How do you grip a surface where so much of what is on offer is backbone? This site on a DUF1952 domain-containing protein from Chloroflexota combines glycine-rich loops with hydrophobic strand residues and helices bearing aromatic and charged groups, so a binder has to reconcile packing with polar chemistry.

Target sequence: MFERIVRGIPLWLFREYIEQIGAEGKDDGWLHGEGWRARLTQIEDFEIGSLRVGQVRLEFEGEADSVAGAMAALEPKLMRGGG

The starting design, a 70-residue helical minibinder: MSVKEEAIFLRNRYESLLNEVIEKGFEEEEIAYVESVLRKGEYLIKQGEYQDAVDILRYHIEIVEKLLAQ

Modelled complex:
């Protein structure tokens, strides 16, 4: 299982990004891709001085190569420099 | 208005908000974060990812407006 905290991307948009890389939502609260699944959880905002910025916890589970491939496909969406 | 035109409009509005943040004397950390979002919006526009730019900029415009309303 792999976990990452991403700030500055709203939950609904993050879900669209996960779907764009090949996932479908299921009744279990996970987004399922081939050989992997991801779960997005809105968590407590990050505070930068007086700014409050939304954070989403991303969890990946699955076969190691499949998870790595999904992460590589997702990375361009995640605003590496900002978050 | 096209998605491209909307992205550029929102980028310009966000830059104006950044200037207000600077003028009101917010901390360097706050200014740096707001500026980093502007640069991401500009990058997305430059790559032709206009809908992504719109979605991100709208979200962050609301964040900065709340900051300035305090």
């Amino acid at each position: 299982m792999f976990e990452r905290i991403v700030r500055g991307i709203p939950l609904w948009l993050f879900r669209e990004y996960i779907e764009q890389i090949g996932a479908e939502g299921k009744d279990d609260g996970w987004l399922h891709g081939e050989g992997w699944r991801a779960r997005l959880t809105q968590i407590e905002d990050f505070e930068i001085g007086s700014l409050r910025v939304g954070q989403v916890r991303l969890e990946f589970e699955g076969e190691a190569d499949s998870v790595a491939g999904a992460m590589a496909a997702l990375e361009p969406k995640l605003m590496r420099g900002g978050g | 208005m096209s998605v491209k035109e909307e992205a550029i409009f929102l980028r310009n509005r966000y830059e104006s908000l950044l200037n207000e943040v600077i003028e009101k004397g917010f901390e360097e950390e706050e200014i740096a974060y707001v500026e980093s979002v502007l640069r991401k919006g500009e990058y997305l526009i430059k790559q032709g990812e206009y809908q992504d730019a719109v979605d991100i900029l709208r979200y962050h415009i609301e964040i900065v407006e709340k900051l300035l309303a305090q």

All structures and binding outcomes here are computed by a model, with none measured. Each variant is compared with the baseline, the best design so far. Mutations are always in the binder, and I label target residues as such.

The first variant, D55H with A69S, leaves predicted affinity about the same. On helix 3, H55 lies against target W12 and L13 as the aspartate does, without putting a negative charge beside target E16. That relief brings no evident benefit here. Position 69 has no lasting contact either way, and the baseline stays.

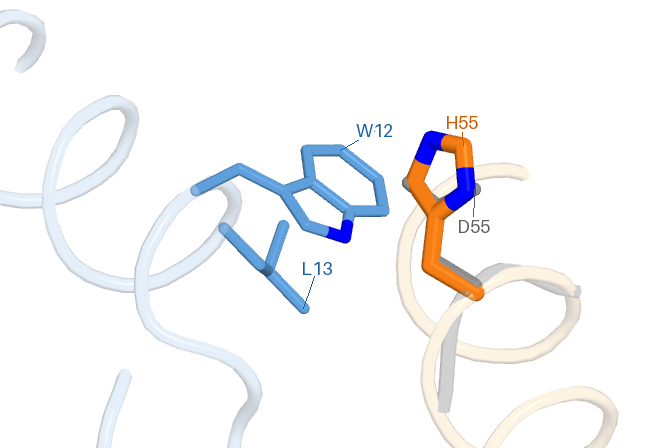
D55H beside target W12 and L13, with the old side chain gray, the new one orange and target residues blue. Here and below, any dashes link polar atoms that lie close in one sampled model; some don't hold up in repeat predictions, and the text doesn't count them.

With E30L and Y59N, predicted affinity is much lower. On helix 2, L30 still touches target S50 and L51 but cannot make glutamate's hydrogen bonds to S50. On helix 3, N59 trades tyrosine's bond to the target G54 backbone for one to target G8, while binder H60 loses its own bond there. Binder D55 and I56 also lose packing, so removing the ring may unsettle this helix.

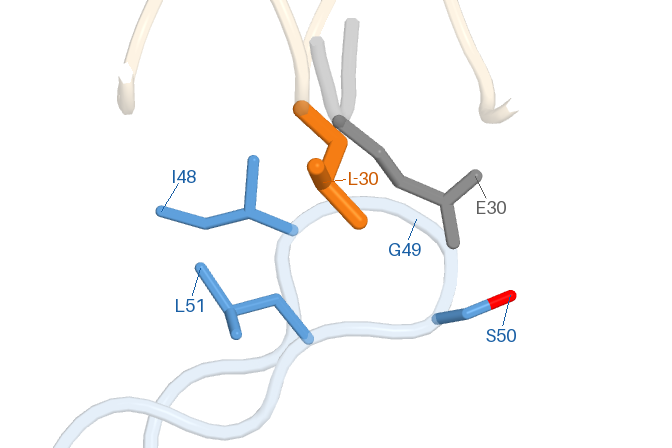
E30L beside target I48, G49, S50 and L51.

K24R plus F26H makes no real difference to predicted affinity. These positions, in helix 1 and the following loop, have no persistent target contact before or after, which probably explains the indifference.

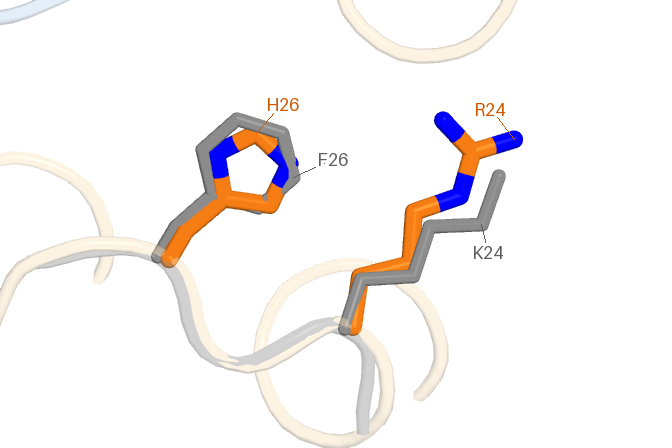
K24R and F26H, with no target residue near enough to draw.

Pairing E30Y with Q70N lowers predicted affinity sharply. Y30 touches only target L51, giving up target G49 and S50, and binder L67 loses its contact with that same leucine. Since Q70 only grazes the target, I suspect the bulky ring fits this loop poorly.

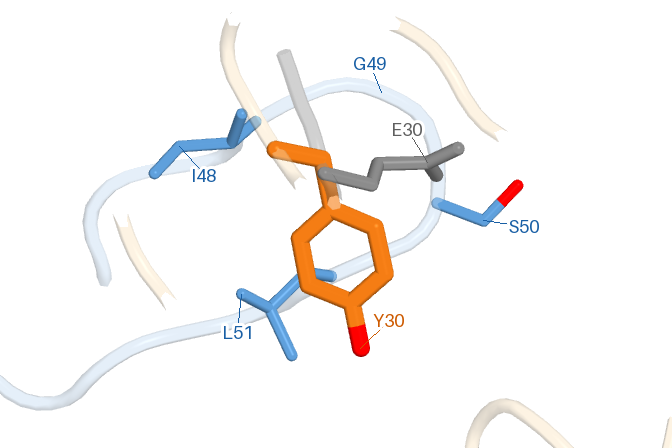
E30Y next to target residues I48 through L51.

E30N and Y59M together give far lower predicted affinity. No reliable bound arrangement emerges, so the new contacts are unknown. Asparagine has less reach than glutamate, and methionine lacks tyrosine's ring and hydroxyl; either could matter.

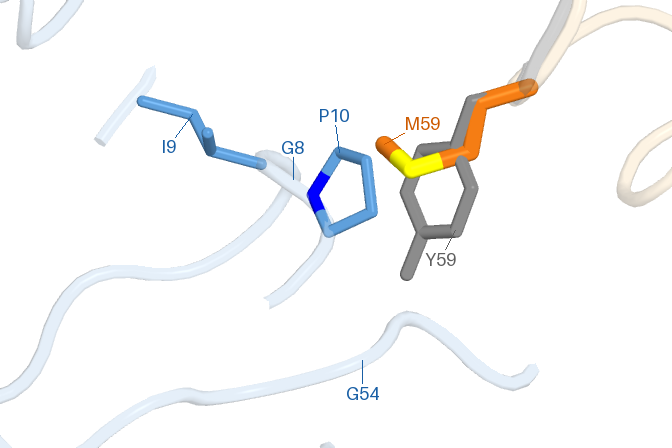
Y59M overlaid on the baseline pose, near target G8, I9, P10 and G54.

For E30Y with Y33T, predicted affinity is again much lower, and the model cannot place the binder with confidence. In the baseline, Y33 on helix 2 covers target I48, L51 and V53. Threonine is probably too small to span that hydrophobic patch, though E30Y is already a suspect.

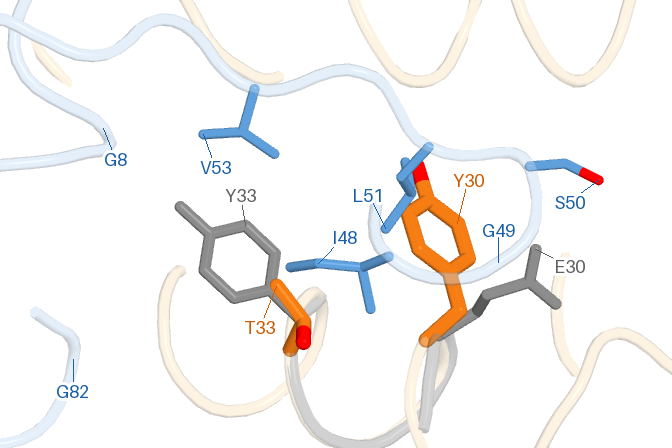
E30Y and Y33T overlaid on the baseline pose, with target I48, S50, L51 and V53.

The combination E29M, H60N and I63V also sends predicted affinity far lower. Originally, E29 rests on target I48, H60 hydrogen-bonds to the target G8 backbone, and I63 skims target L51 through V53. Shortening two helix 3 side chains may leave them out of reach, but the variant's placement is too uncertain to tell.

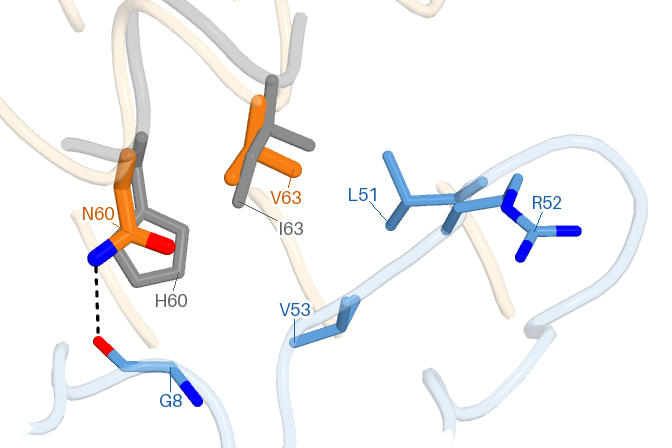
I63V and H60N near target G8, L51, R52 and V53.

K46E, H60Q and K66E yield lower predicted affinity. Q60 keeps the hydrogen bond to target G8 but loses histidine's packing there, suggesting that the flat ring contributes too. Neither charge reversal has a steady target partner, although both make the binder more negative. New contacts elsewhere, with target R80 and V53, do not make up the difference.

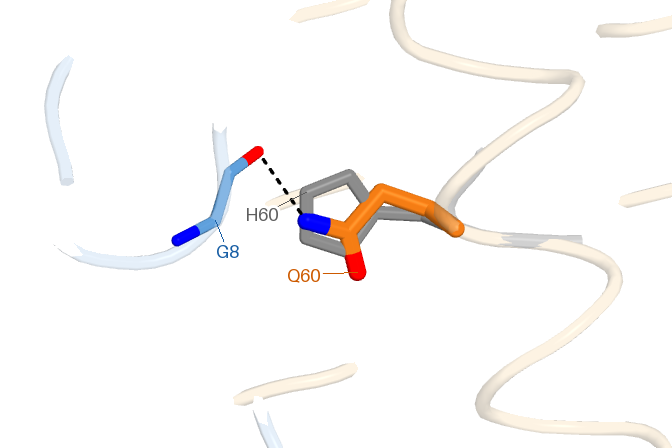
H60Q beside target G8.

Introduce Y59W and L67E, and predicted affinity is much lower, with no dependable pose. Tryptophan is aromatic, but its shape and donor position may not reproduce tyrosine's bond to target G54. Meanwhile, L67E puts a charge where a helix 3 leucine nestles against target S50 and L51.

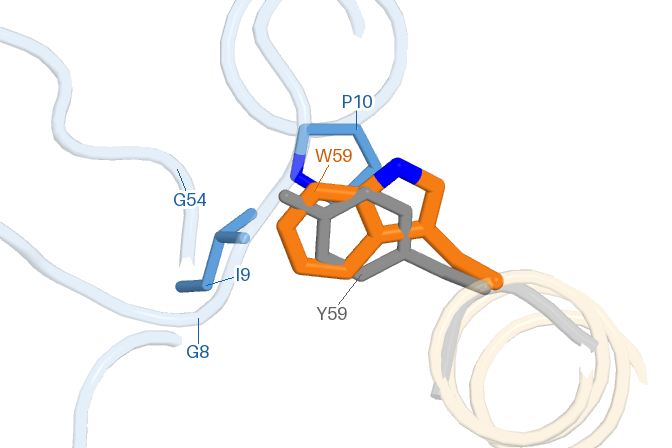
Y59W among target G8, I9, P10 and G54.

E30Q with S36K leaves predicted affinity essentially level. Q30 retains a hydrogen bond to target S50, adds one to the target I48 backbone, and touches target I48 and L51. Position 36 stays out of contact. The negative charge at position 30 therefore looks dispensable, at least when side-chain shape is preserved.

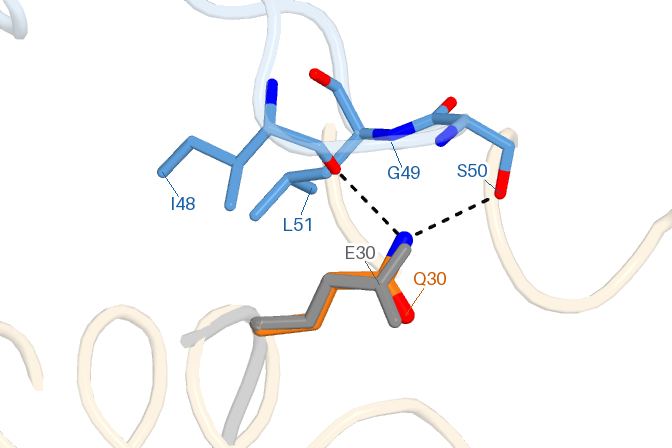
E30Q alongside target I48, G49, S50 and L51.

After E29Y and Y33G, predicted affinity is far lower and the binding geometry is unresolved. Glycine removes the ring covering target I48, L51 and V53 and tends to destabilize helices. That is a plausible cause, though the added bulk at position 29 cannot be cleared of blame.

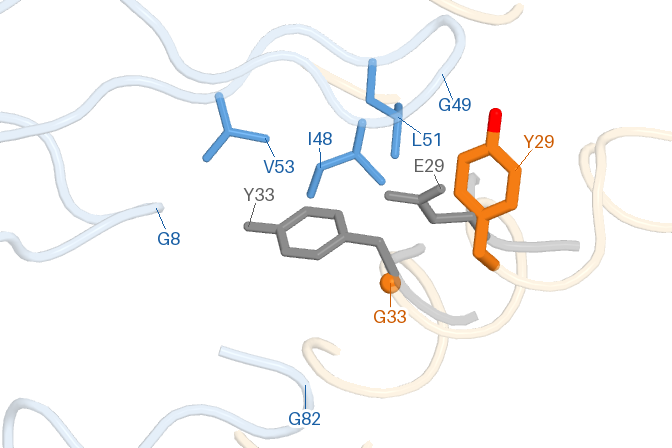
Y33G and E29Y near target I48, G49, L51 and V53.

A variant carrying V34W, D55V and Y59H has much lower predicted affinity and no trustworthy placement. V34 only brushes target L51, so tryptophan might fill space or clash. Valine at 55 is a mediocre helix former, and histidine at 59 has less reach than tyrosine. Their effects cannot be separated.

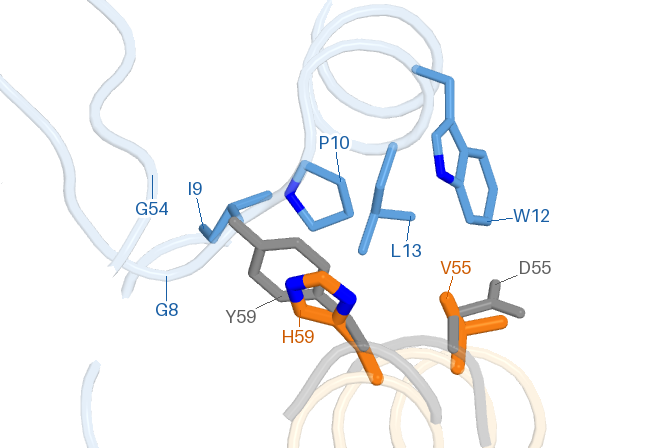
Y59H and D55V with target G8, P10, W12, L13 and G54.

D55R, I56Y and Y59Q likewise lower predicted affinity greatly. They rebuild the helix 3 face that meets target P10, W12 and L13, enlarging two side chains and removing the ring at 59. Disrupted packing seems likely, but there is no reliable complex to inspect.

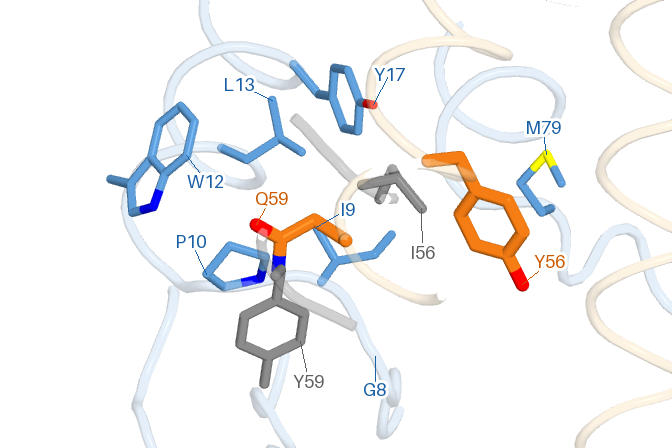
I56Y and Y59Q near target P10, W12, L13 and Y17.

With Y33H, Y59H and Q70M, predicted affinity comes out lower. H33 preserves the contacts with target I48, L51 and V53, and position 70 remains marginal. H59 keeps target P10 but loses target G8 and the backbone bond to target G54, making it the most visible suspect.

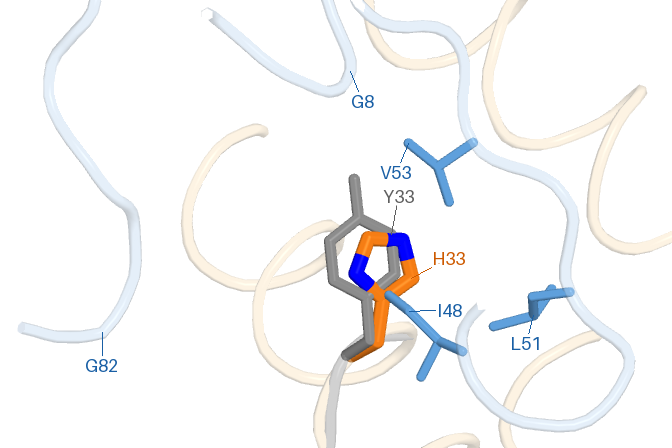
Y33H beside target I48, L51 and V53.

G41K and D52N, still made on the starting design, give higher predicted affinity. Where glycine has no steady contact, K41 reaches from helix 2 to the backbone of target R80, G81 and G82; lysine's ammonium group suits exposed carbonyls. On helix 3, N52 exchanges a salt bridge with target K77 for a hydrogen bond to target Y17. Binder L44 and E49 also engage target R80. Either mutation may contribute, and both enter the baseline.

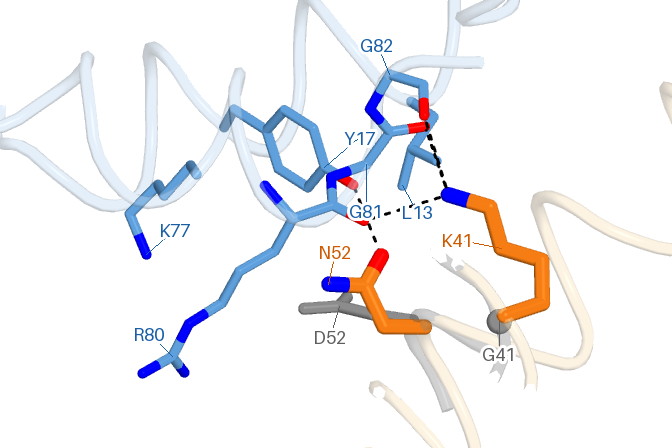
D52N and G41K with target Y17, K77, R80, G81 and G82.

Adding E30M and I63L moves predicted affinity higher again. M30 lies against target S50 and L51 and gives up a bond to the target S50 backbone, which binder E27 now supplies, while binder F26 settles against that serine. L63 keeps isoleucine's contact with target V53. A similar rearrangement accompanies E30L, which hints that Y59N is the main liability in that earlier pair. Both new mutations are carried forward.

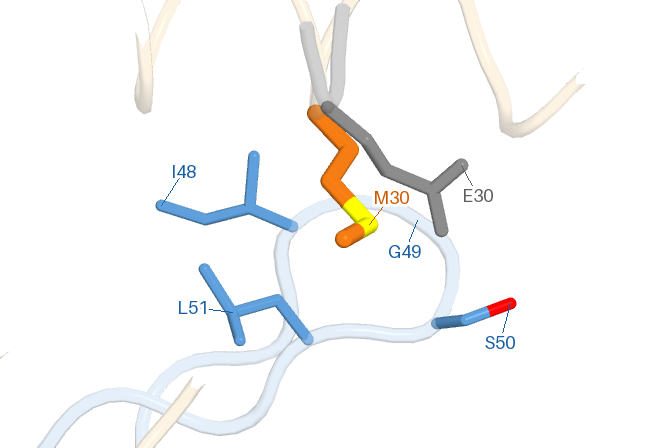
E30M next to target I48, G49, S50 and L51.

Against this baseline, F26T, E29N and K41S lower predicted affinity. T26 loses target S50, N29 keeps target I48 but loses its packing and backbone bond at target G49, and S41 no longer reaches target R80 or G82. All three shorter side chains shed contacts, so the cost may be shared. None is kept.

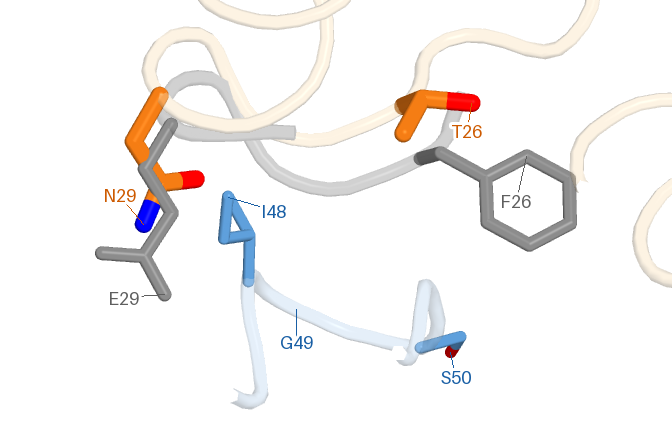
E29N and F26T near target I48, G49 and S50.

E49D, Q51R and D55H result in higher predicted affinity. Loop residue D49 forms a salt bridge with target R80, which E49 only grazes in the current baseline. On helix 3, R51 turns a noncontacting position into a salt bridge with target E16. H55 keeps target W12 but loses target L13. Given the neutral earlier variant containing D55H, the salt bridges are the likelier explanation. All three are kept.

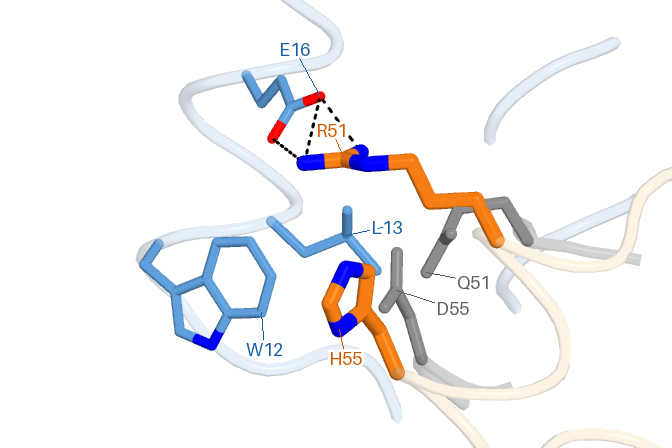
D55H and Q51R beside target W12, L13 and E16.

That makes the best design the one carrying E30M, G41K, E49D, Q51R, D52N, D55H and I63L, with a confidently modelled interface and much higher predicted affinity than the start.

Its sequence: MSVKEEAIFLRNRYESLLNEVIEKGFEEEMIAYVESVLRKKEYLIKQGDYRNAVHILRYHIELVEKLLAQ

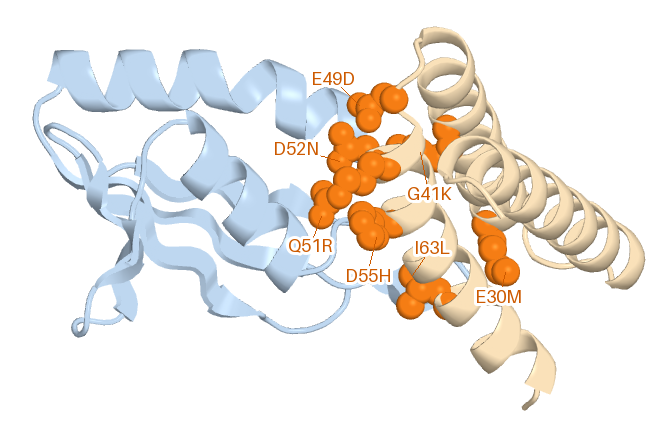
The whole final complex, with the target pale blue, the binder pale orange and side chains that differ from the start as orange spheres.

For this target, the predictions favor a packed center surrounded by backbone hydrogen bonds. Keep binder Y33 over target I48, L51 and V53, supported by hydrophobic M30, L63 and L67, with I56 against target L13. Keep Y59 and H60, whose rings combine packing with bonds to the backbone of target G54 and G8, respectively. At position 30, long, flexible glutamate, glutamine and methionine all appear acceptable.

Around that center, the favored design holds the target G49–S50 loop with F26, E27 and E29, and reaches the target's C-terminal backbone with a long donor, K41. It also sets an acid at 49 against target R80, a base at 51 against target E16, and an amide at 52 against target Y17. Avoid tyrosine at 30, very small residues at 33, replacing Y59 or H60, and shortening the side chains that reach target backbone. Because every variant combines mutations, these preferences remain inferences about the individual positions.